Swaps in a minibinder against L-threonylcarbamoyladenylate synthase

The target is a bacterial L-threonylcarbamoyladenylate synthase, an enzyme that makes the activated precursor for the t6A modification of tRNA.

Target sequence: MDPKSPQLEVVQQACEVLRRGGLVAFPTDTLYALGANALDPAAIERVLTVKGRHHGKPLSVLVPSVEAGAALAASLPDGAQALMRAFWPGALTVVVRASAKIPSVLTAATGTVGLRMPAGAVAQALLAAFAGPIIGTSANKTGAADPADAKTVQKAIGGQIDLVLDGGRVALGVPSTVIDCTAEPARILREGAISRAKLQEKITLA

The binder is a helical miniprotein of 75 residues.

Starting sequence: SEKEDEERFKEIVKGGTPEEQLKFLNKIEKERGAEKLLEYMKRFMKELKGKNEKLYMFAVALYNFLKEQLKKANQ

Predicted complex (target, then binder):
């Protein structure tokens, strides 16, 4: 008879790793993400160590839905809501004022957080199953090549993390666009997969 | 049994969580195989649409994940 392993067991395994404070690399629509429970300060510190990154820049957080993202904001400007509805799931990170639930080590004491609902079947399944916010930083050492496949991730950081989910090559291979919605008008901090022109169709930009 | 599976499916549709849905589908895959798994996943999507949007979206996410994993397994 067929001894083949269940295909959904990997999602459950990854969630268990995340719940115990472990680190999981997984593909999104943009790049492979290095994920950890975003509400677990010890896991956040581990991510920083793996990346070779000191406090000073906030990490971004992946969420399973617009509603889950909104729940992590201290306040959610109309412009941020409009962008979330228009571009999520997708390659747009929206920076907002962080709710008190988010550890200061994640915000690097700035009081702000980048939120994104990623596309991609692996990321969506994992986020939905974990049902909580997952750190969403690139699965590489800071300054290294963009991690577009599992082999690159495994070579770069695989020895420092608990699980690599191989979902093949990512669709985009470029980072998300980052937009700061903490002030009016909103300001692009990094133009990635979504152009300034596309964003201007939905909101006024600085 | 198939009767117990059907009763559990209906419980989850009425008021289950994503965790309960995943655990059920994992059990179906292990005990009944991929054909029955896909049948239940399609049923979840049909029964939950418009009724429990969070659980519906989770069913869709798992279905898309499974399709990609099964495609790789057949290569």
């Amino acid at each position: 008879m067929d001894p083949k392993s269940p295909q959904l067991e990997v999602v459950q395994q990854a969630c268990e790793v995340l719940r115990r404070g472990g680190l999981v690399a997984f593909p999104t629509d943009t790049l492979y993400a290095l994920g950890a429970n975003a509400l677990d300060p010890a896991a956040i510190e581990r991510v920083l160590t793996v990346k070779g990154r000191h406090h000073g820049k906030p990490l971004s957080v992946l969420v399973p839905s617009v509603e889950a993202g909104a729940a992590l904001a201290a306040s959610l400007p109309d412009g941020a809501q409009a962008l979330m509805r228009a571009f999520w799931p997708g390659a747009l990170t929206v920076v907002v004022r962080a709710s008190a639930k988010i550890p200061s080590v994640l915000t690097a004491a700035t009081g702000t957080v980048g939120l994104r609902m990623p596309a991609g079947a692996v990321a969506q399944a994992l986020l939905a199953a974990f049902a909580g916010p997952i750190i969403g930083t690139s699965a590489n050492k800071t300054g290294a090549a963009d991690p577009a496949d599992a082999k690159t991730v495994q070579k770069a950081i695989g020895g420092q993390i608990d699980l690599v989910l191989d979902g093949g090559r990512v669709a985009l291979g470029v980072p998300s666009t980052v937009i700061d919605c903490t002030a009016e008008p909103a300001r692009i901090l990094r133009e990635g997969a979504i152009s300034r022109a596309k964003l201007q169709e939905k909101i006024t930009l600085a | 049994s198939e009767k117990e599976d059907e009763e559990r499916f209906k419980e989850i549709v009425k008021g289950g969580t994503p965790e309960e849905q995943l655990k059920f589908l994992n059990k179906i895959e292990k005990e009944r195989g991929a054909e029955k798994l896909l049948e239940y996943m399609k049923r979840f999507m049909k029964e939950l649409k418009g009724k429990n949007e969070k659980l519906y979206m989770f069913a869709v996410a798992l279905y898309n994940f499974l399709k990609e994993q099964l495609k790789k397994a057949n290569q």

The site is built mainly from two target helices. One, near the N terminus, presents Gln7, Leu8, Val11, Gln12 and Arg19. The other offers a low, mostly nonpolar surface made of Ala121, Val122, Ala125, Ala128 and Ala129. The starting design meets this site chiefly with its second and fourth helices. Every structure and every verdict on binding here is computed, and none is measured. Each variant is made from the running best and compared with it, beginning with the starting design.

1. E68R is predicted to be strongly deleterious. Glu68, on the binder's fourth helix, rests against target Ala121, and with arginine there the binder has no dependable placement on the target. The swap both lengthens the side chain and reverses its charge. Either could be the trouble, and a contact with alanine does not tell us which. The starting design remains the running best.

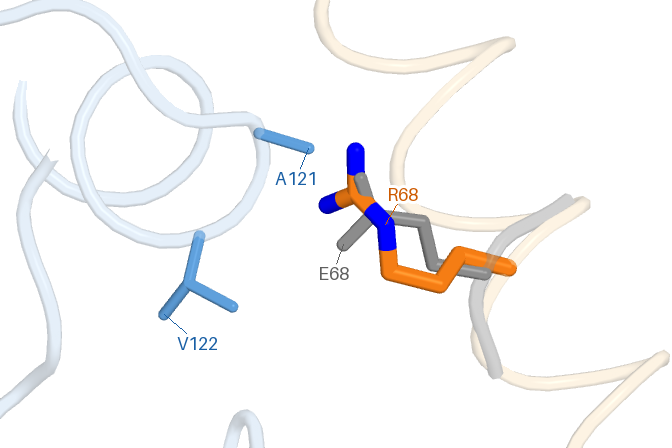
E68R laid onto the earlier design's pose, with the old side chain in gray, the new one in orange, and target Ala121 and Val122 in blue. Each close-up shows one of several predicted models, with close polar atoms joined by dashes; some don't hold up in repeat predictions, and the text doesn't count them.

2. For A73Q, the prediction is neutral. Binder Ala73, near the end of the fourth helix, makes no lasting contact with the target, whereas the longer glutamine reaches target Pro3. A touch on this N-terminal loop, at the rim of the site, apparently adds little, and the swap is not kept.

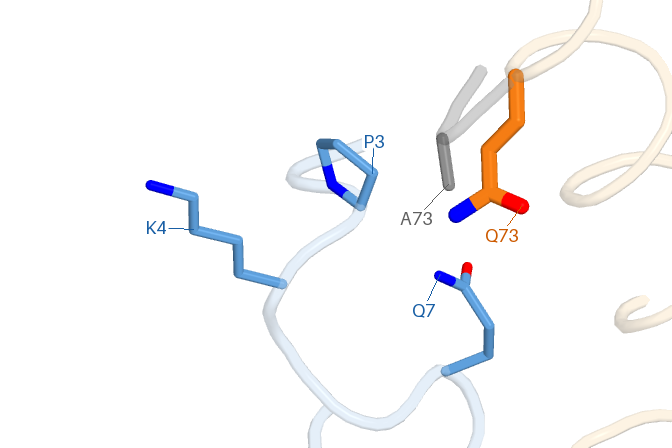
A73Q beside target Pro3, Lys4 and Gln7.

3. K72S is also predicted to be neutral. Binder Lys72 lies against Gly167 in a target loop, and the shorter serine gives up that contact. Elsewhere, the salt bridge from binder Glu19 to target Arg19 disappears. Since both can go without a clear cost, neither seems essential. The running best keeps its lysine.

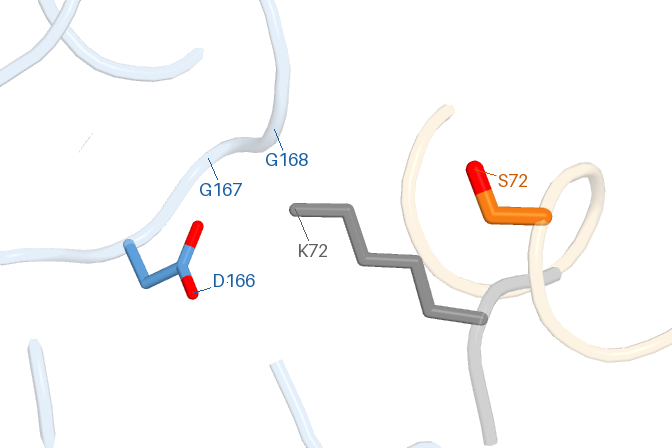
K72S with target Asp166, Gly167 and Gly168.

4. The pair E68R/L70F is predicted to be strongly deleterious. In the running best, binder Glu68 touches target Ala121, while Leu70 on the same helix has no regular partner on the target. The variant cannot be placed reliably. E68R alone has a similar effect and could account for the result, so we learn little about phenylalanine at position 70. Both swaps are dropped.

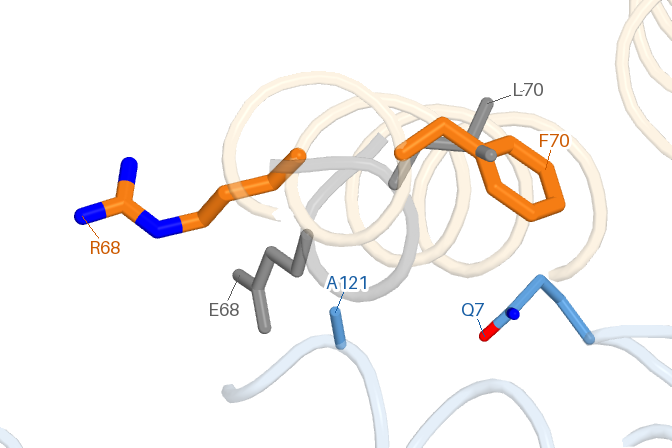
E68R/L70F laid onto the earlier design's pose, with target Gln7 and Ala121.

5. F58W comes out as deleterious in the prediction. Phe58, on the binder's fourth helix, sits over target Ala128 and Ala129, and tryptophan leaves the arrangement of the complex uncertain. Alanines on a helix surface offer little depth for a large ring system, so the extra bulk plausibly holds the two helices apart. The running best is unchanged.

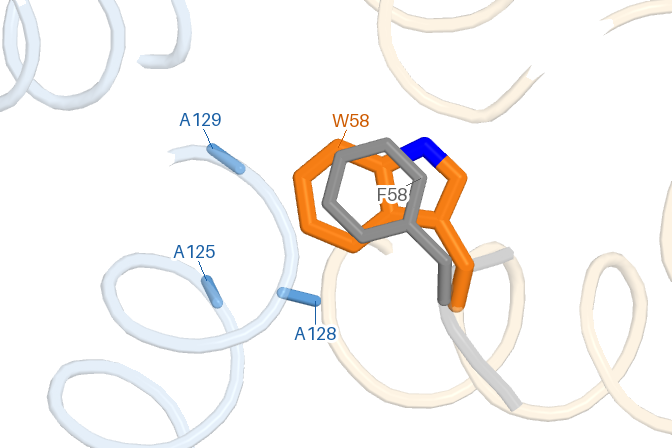
F58W with target Ala125, Ala128 and Ala129.

6. The predicted effect of K30N is neutral. From the binder's second helix, Lys30 lies along target Pro6 and Glu9, whereas asparagine only grazes Pro6. One might expect a positive charge beside a glutamate to matter, but exposed pairs of this kind often contribute little because water solvates both partners well. The swap is not carried forward.

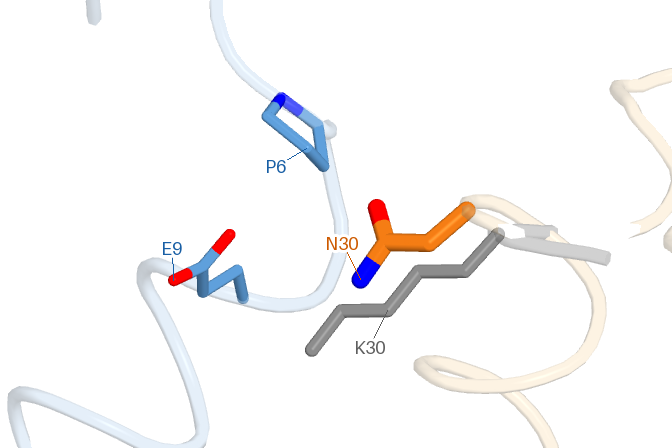
K30N next to target Pro6 and Glu9.

7. E29L is predicted to be deleterious. Binder Glu29, on the second helix, rests on target Pro6 and hydrogen-bonds to the backbone of Gln7 and Leu8. Those residues begin a target helix, where free amide groups make good partners for a carboxylate. Leucine cannot accept such bonds, which probably explains why the variant has no well-defined pose. Glutamate stays.

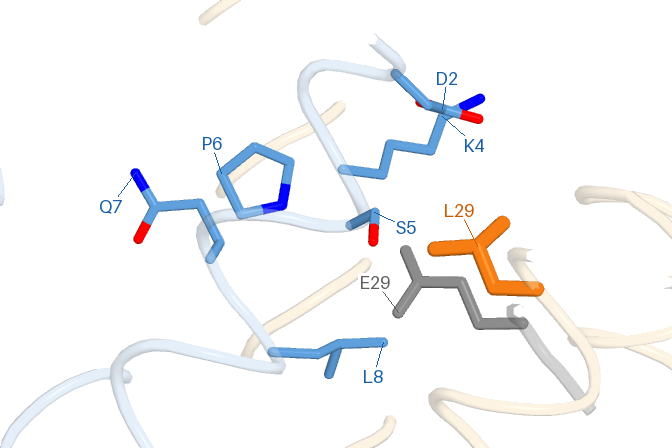
E29L with target Asp2 and the stretch from Lys4 to Leu8.

8. Together, L22H/N26K are predicted to be strongly deleterious. Both positions are on the binder's second helix. Leu22 fits against target Leu8, Val11 and Gln12, while Asn26 touches Leu8 and hydrogen-bonds to Gln12. The variant yields no trustworthy complex. Bringing a polar ring and a charged side chain up to this hydrophobic patch is a likely cause, though the blame cannot be divided between them. Neither is retained.

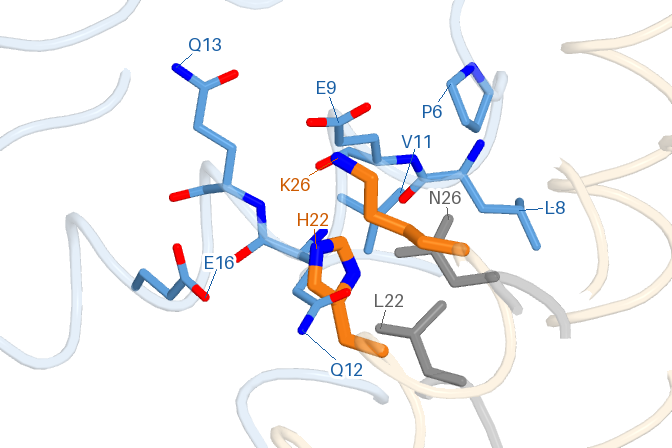
L22H/N26K laid onto the earlier design's pose, with target residues including Leu8, Glu9, Val11 and Gln12.

9. With P18F/E19F, the predicted effect is deleterious. Early in the binder's second helix, Pro18 brushes target Ala128 and Glu19 pairs with target Arg19. With phenylalanine at both positions, the binder's location becomes uncertain. Loss of the salt bridge seems an incomplete explanation, since variant 3 loses it without a clear penalty. Crowding by the rings or an altered start to the helix may contribute, and the pair is set aside.

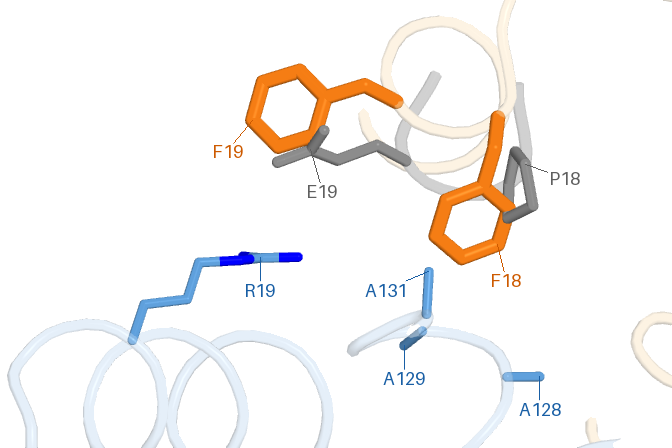
P18F/E19F laid onto the earlier design's pose, with target Arg19, Ala128, Ala129 and Ala131.

10. N64I/A73N is predicted to be neutral. On the binder's fourth helix, Ile64 skims target Ala121 just as Asn64 does, and Asn73 gains a contact with target Pro3 that alanine lacks. The bridge between binder Glu19 and target Arg19 is again lost. As in variant 2, reaching Pro3 comes with no net advantage, and the starting design remains the running best.

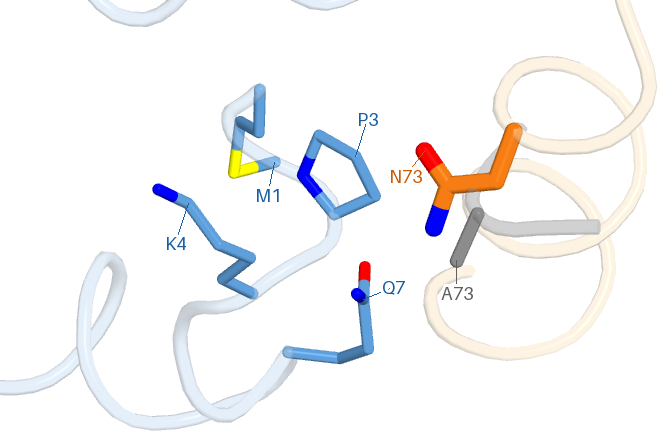
The A73N swap with target Met1, Pro3, Lys4 and Gln7.

11. For E29F/A61F, the prediction is strongly deleterious. Phenylalanine at binder position 29 cannot make glutamate's hydrogen bonds to the backbone of target Gln7 and Leu8. On the fourth helix, binder Ala61 already touches target Gln124, so a ring there may have too little room. No reliable pose emerges. The drop is larger than with E29L, but either new ring could be responsible for the difference. Both swaps are discarded.

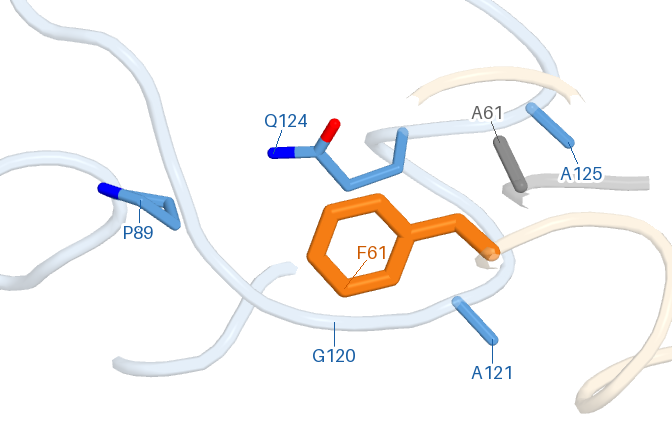
The A61F swap laid onto the earlier design's pose, with target Pro89, Gly120, Ala121, Gln124 and Ala125.

12. F58V is predicted to be strongly beneficial. Where binder Phe58 spans target Ala128 and Ala129, valine touches only Ala128. The packing around target Leu8 also shifts: binder Glu29, Leu62 and Leu66 settle against it, while Leu37 and Phe65 lose contact. Binder Glu19 gives up its salt bridge to target Arg19. Taken with the tryptophan variant, this suggests that a compact side chain suits the shallow alanine surface and lets the rest of the binder seat better. This variant becomes the running best.

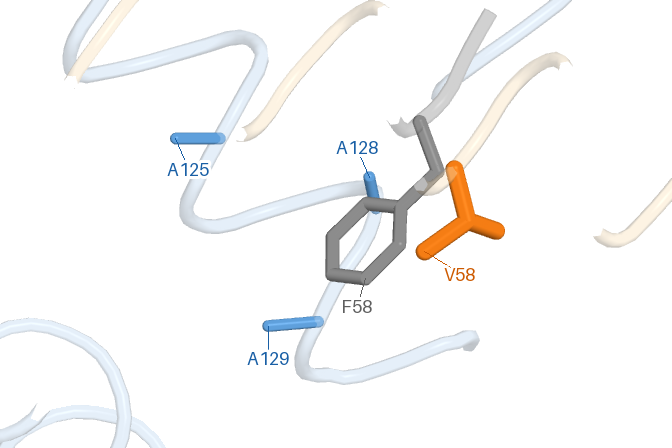
F58V with target Ala125, Ala128 and Ala129.

13. On this new background, N64F is predicted to be strongly deleterious. Binder Asn64 makes only a glancing contact with target Ala121, yet phenylalanine leaves the complex without a dependable arrangement. The contacts do not explain so large an effect. Isoleucine is tolerated here in variant 10, albeit in a different sequence context, so the ring's size or shape is a likelier problem than hydrophobicity itself. Asn64 stays.

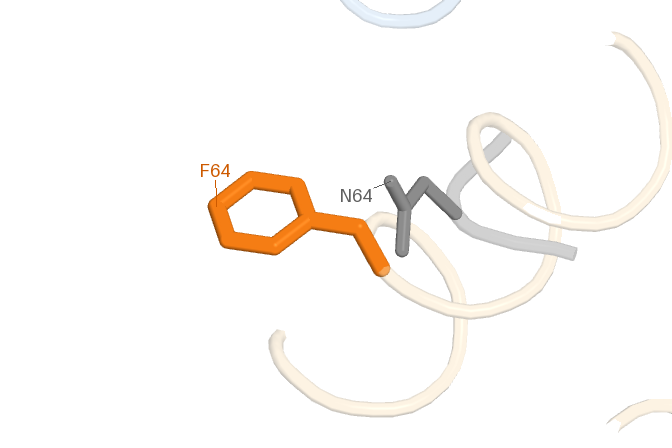
N64F on the binder, with no target residue near enough to be drawn.

14. K54Q is neutral in the prediction. Neither lysine nor glutamine at this position on the binder's fourth helix keeps up any contact with the target. Exchanging one flexible polar side chain for another away from the interface would be expected to do little. The running best still carries F58V alone.

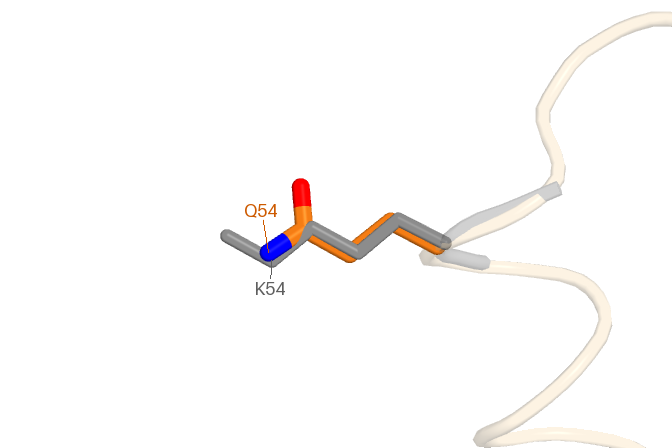
K54Q on the binder, with no target residue within drawing range.

15. The pair N26A/L37A is predicted to be strongly beneficial. On the binder's second helix, position 26 trades its hydrogen bond to target Gln12 for packing against target Leu8. On the third helix, Leu37 has no persistent target contact in the running best, and Ala37 just brushes Leu8. Further along the interface, binder Pro18 meets target Ala131, and binder Glu19 lies against target Arg19 and recovers its salt bridge. In exchange, binder Leu22 and Leu66 leave Leu8, and binder Lys30 loses a salt bridge to target Glu9. Smaller side chains may let the binder settle more comfortably around Leu8, but neither swap is tested alone, so the credit belongs to the pair. Both are carried forward.

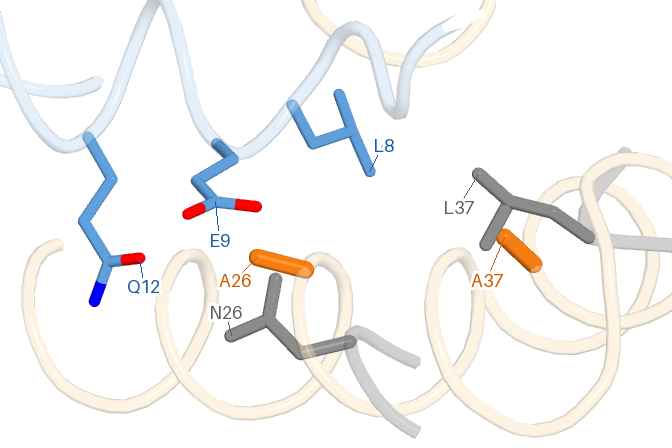
N26A/L37A with target Leu8, Glu9 and Gln12.

The best design overall is N26A/L37A/F58V. It is predicted to bind far better than the starting design, and its interface is modelled with confidence.

Final sequence: SEKEDEERFKEIVKGGTPEEQLKFLAKIEKERGAEKALEYMKRFMKELKGKNEKLYMVAVALYNFLKEQLKKANQ

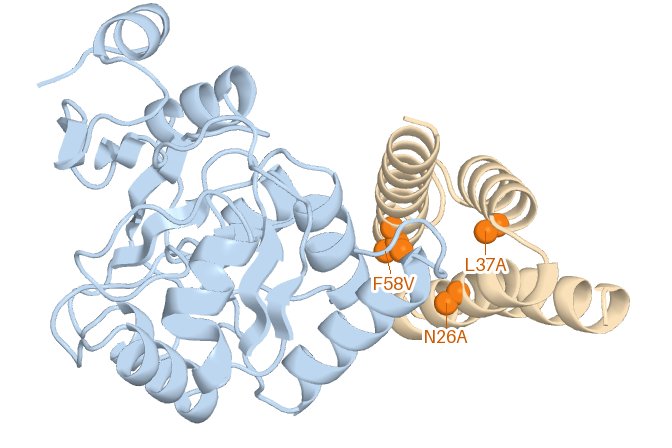
The whole final complex, with the target in pale blue, the binder in pale orange, and the side chains changed by N26A/L37A/F58V as orange spheres.

For this target, the predictions favor a close-fitting hydrophobic center around target Leu8, Val11 and the neighboring alanine-rich helix. In the final model, binder Phe65 spans both target helices, Leu62 joins Leu8 to Ala125, Met41 adds packing on Leu8, and Leu22 covers Val11 and Gln12. The case for Phe65, Leu62 and Met41 rests on contacts alone, since no variant changes them. Around this center, small nonpolar side chains are favored: valine at binder position 58, and alanines at 26 and 37 taken together.

Among the binder's polar positions, the predictions favor glutamate at 29, where it can cap the start of the target helix, and glutamate over arginine at 68. Positions 30, 54, 72 and 73 tolerate the polar swaps tried. The predictions argue against aromatic rings at 58 and 64, leucine at 29, and the pairs L22H/N26K, P18F/E19F and E29F/A61F. What they favor overall is a binder that keeps its hydrogen bonds to the target backbone and its nonpolar center, and avoids added bulk over the shallow parts of the site.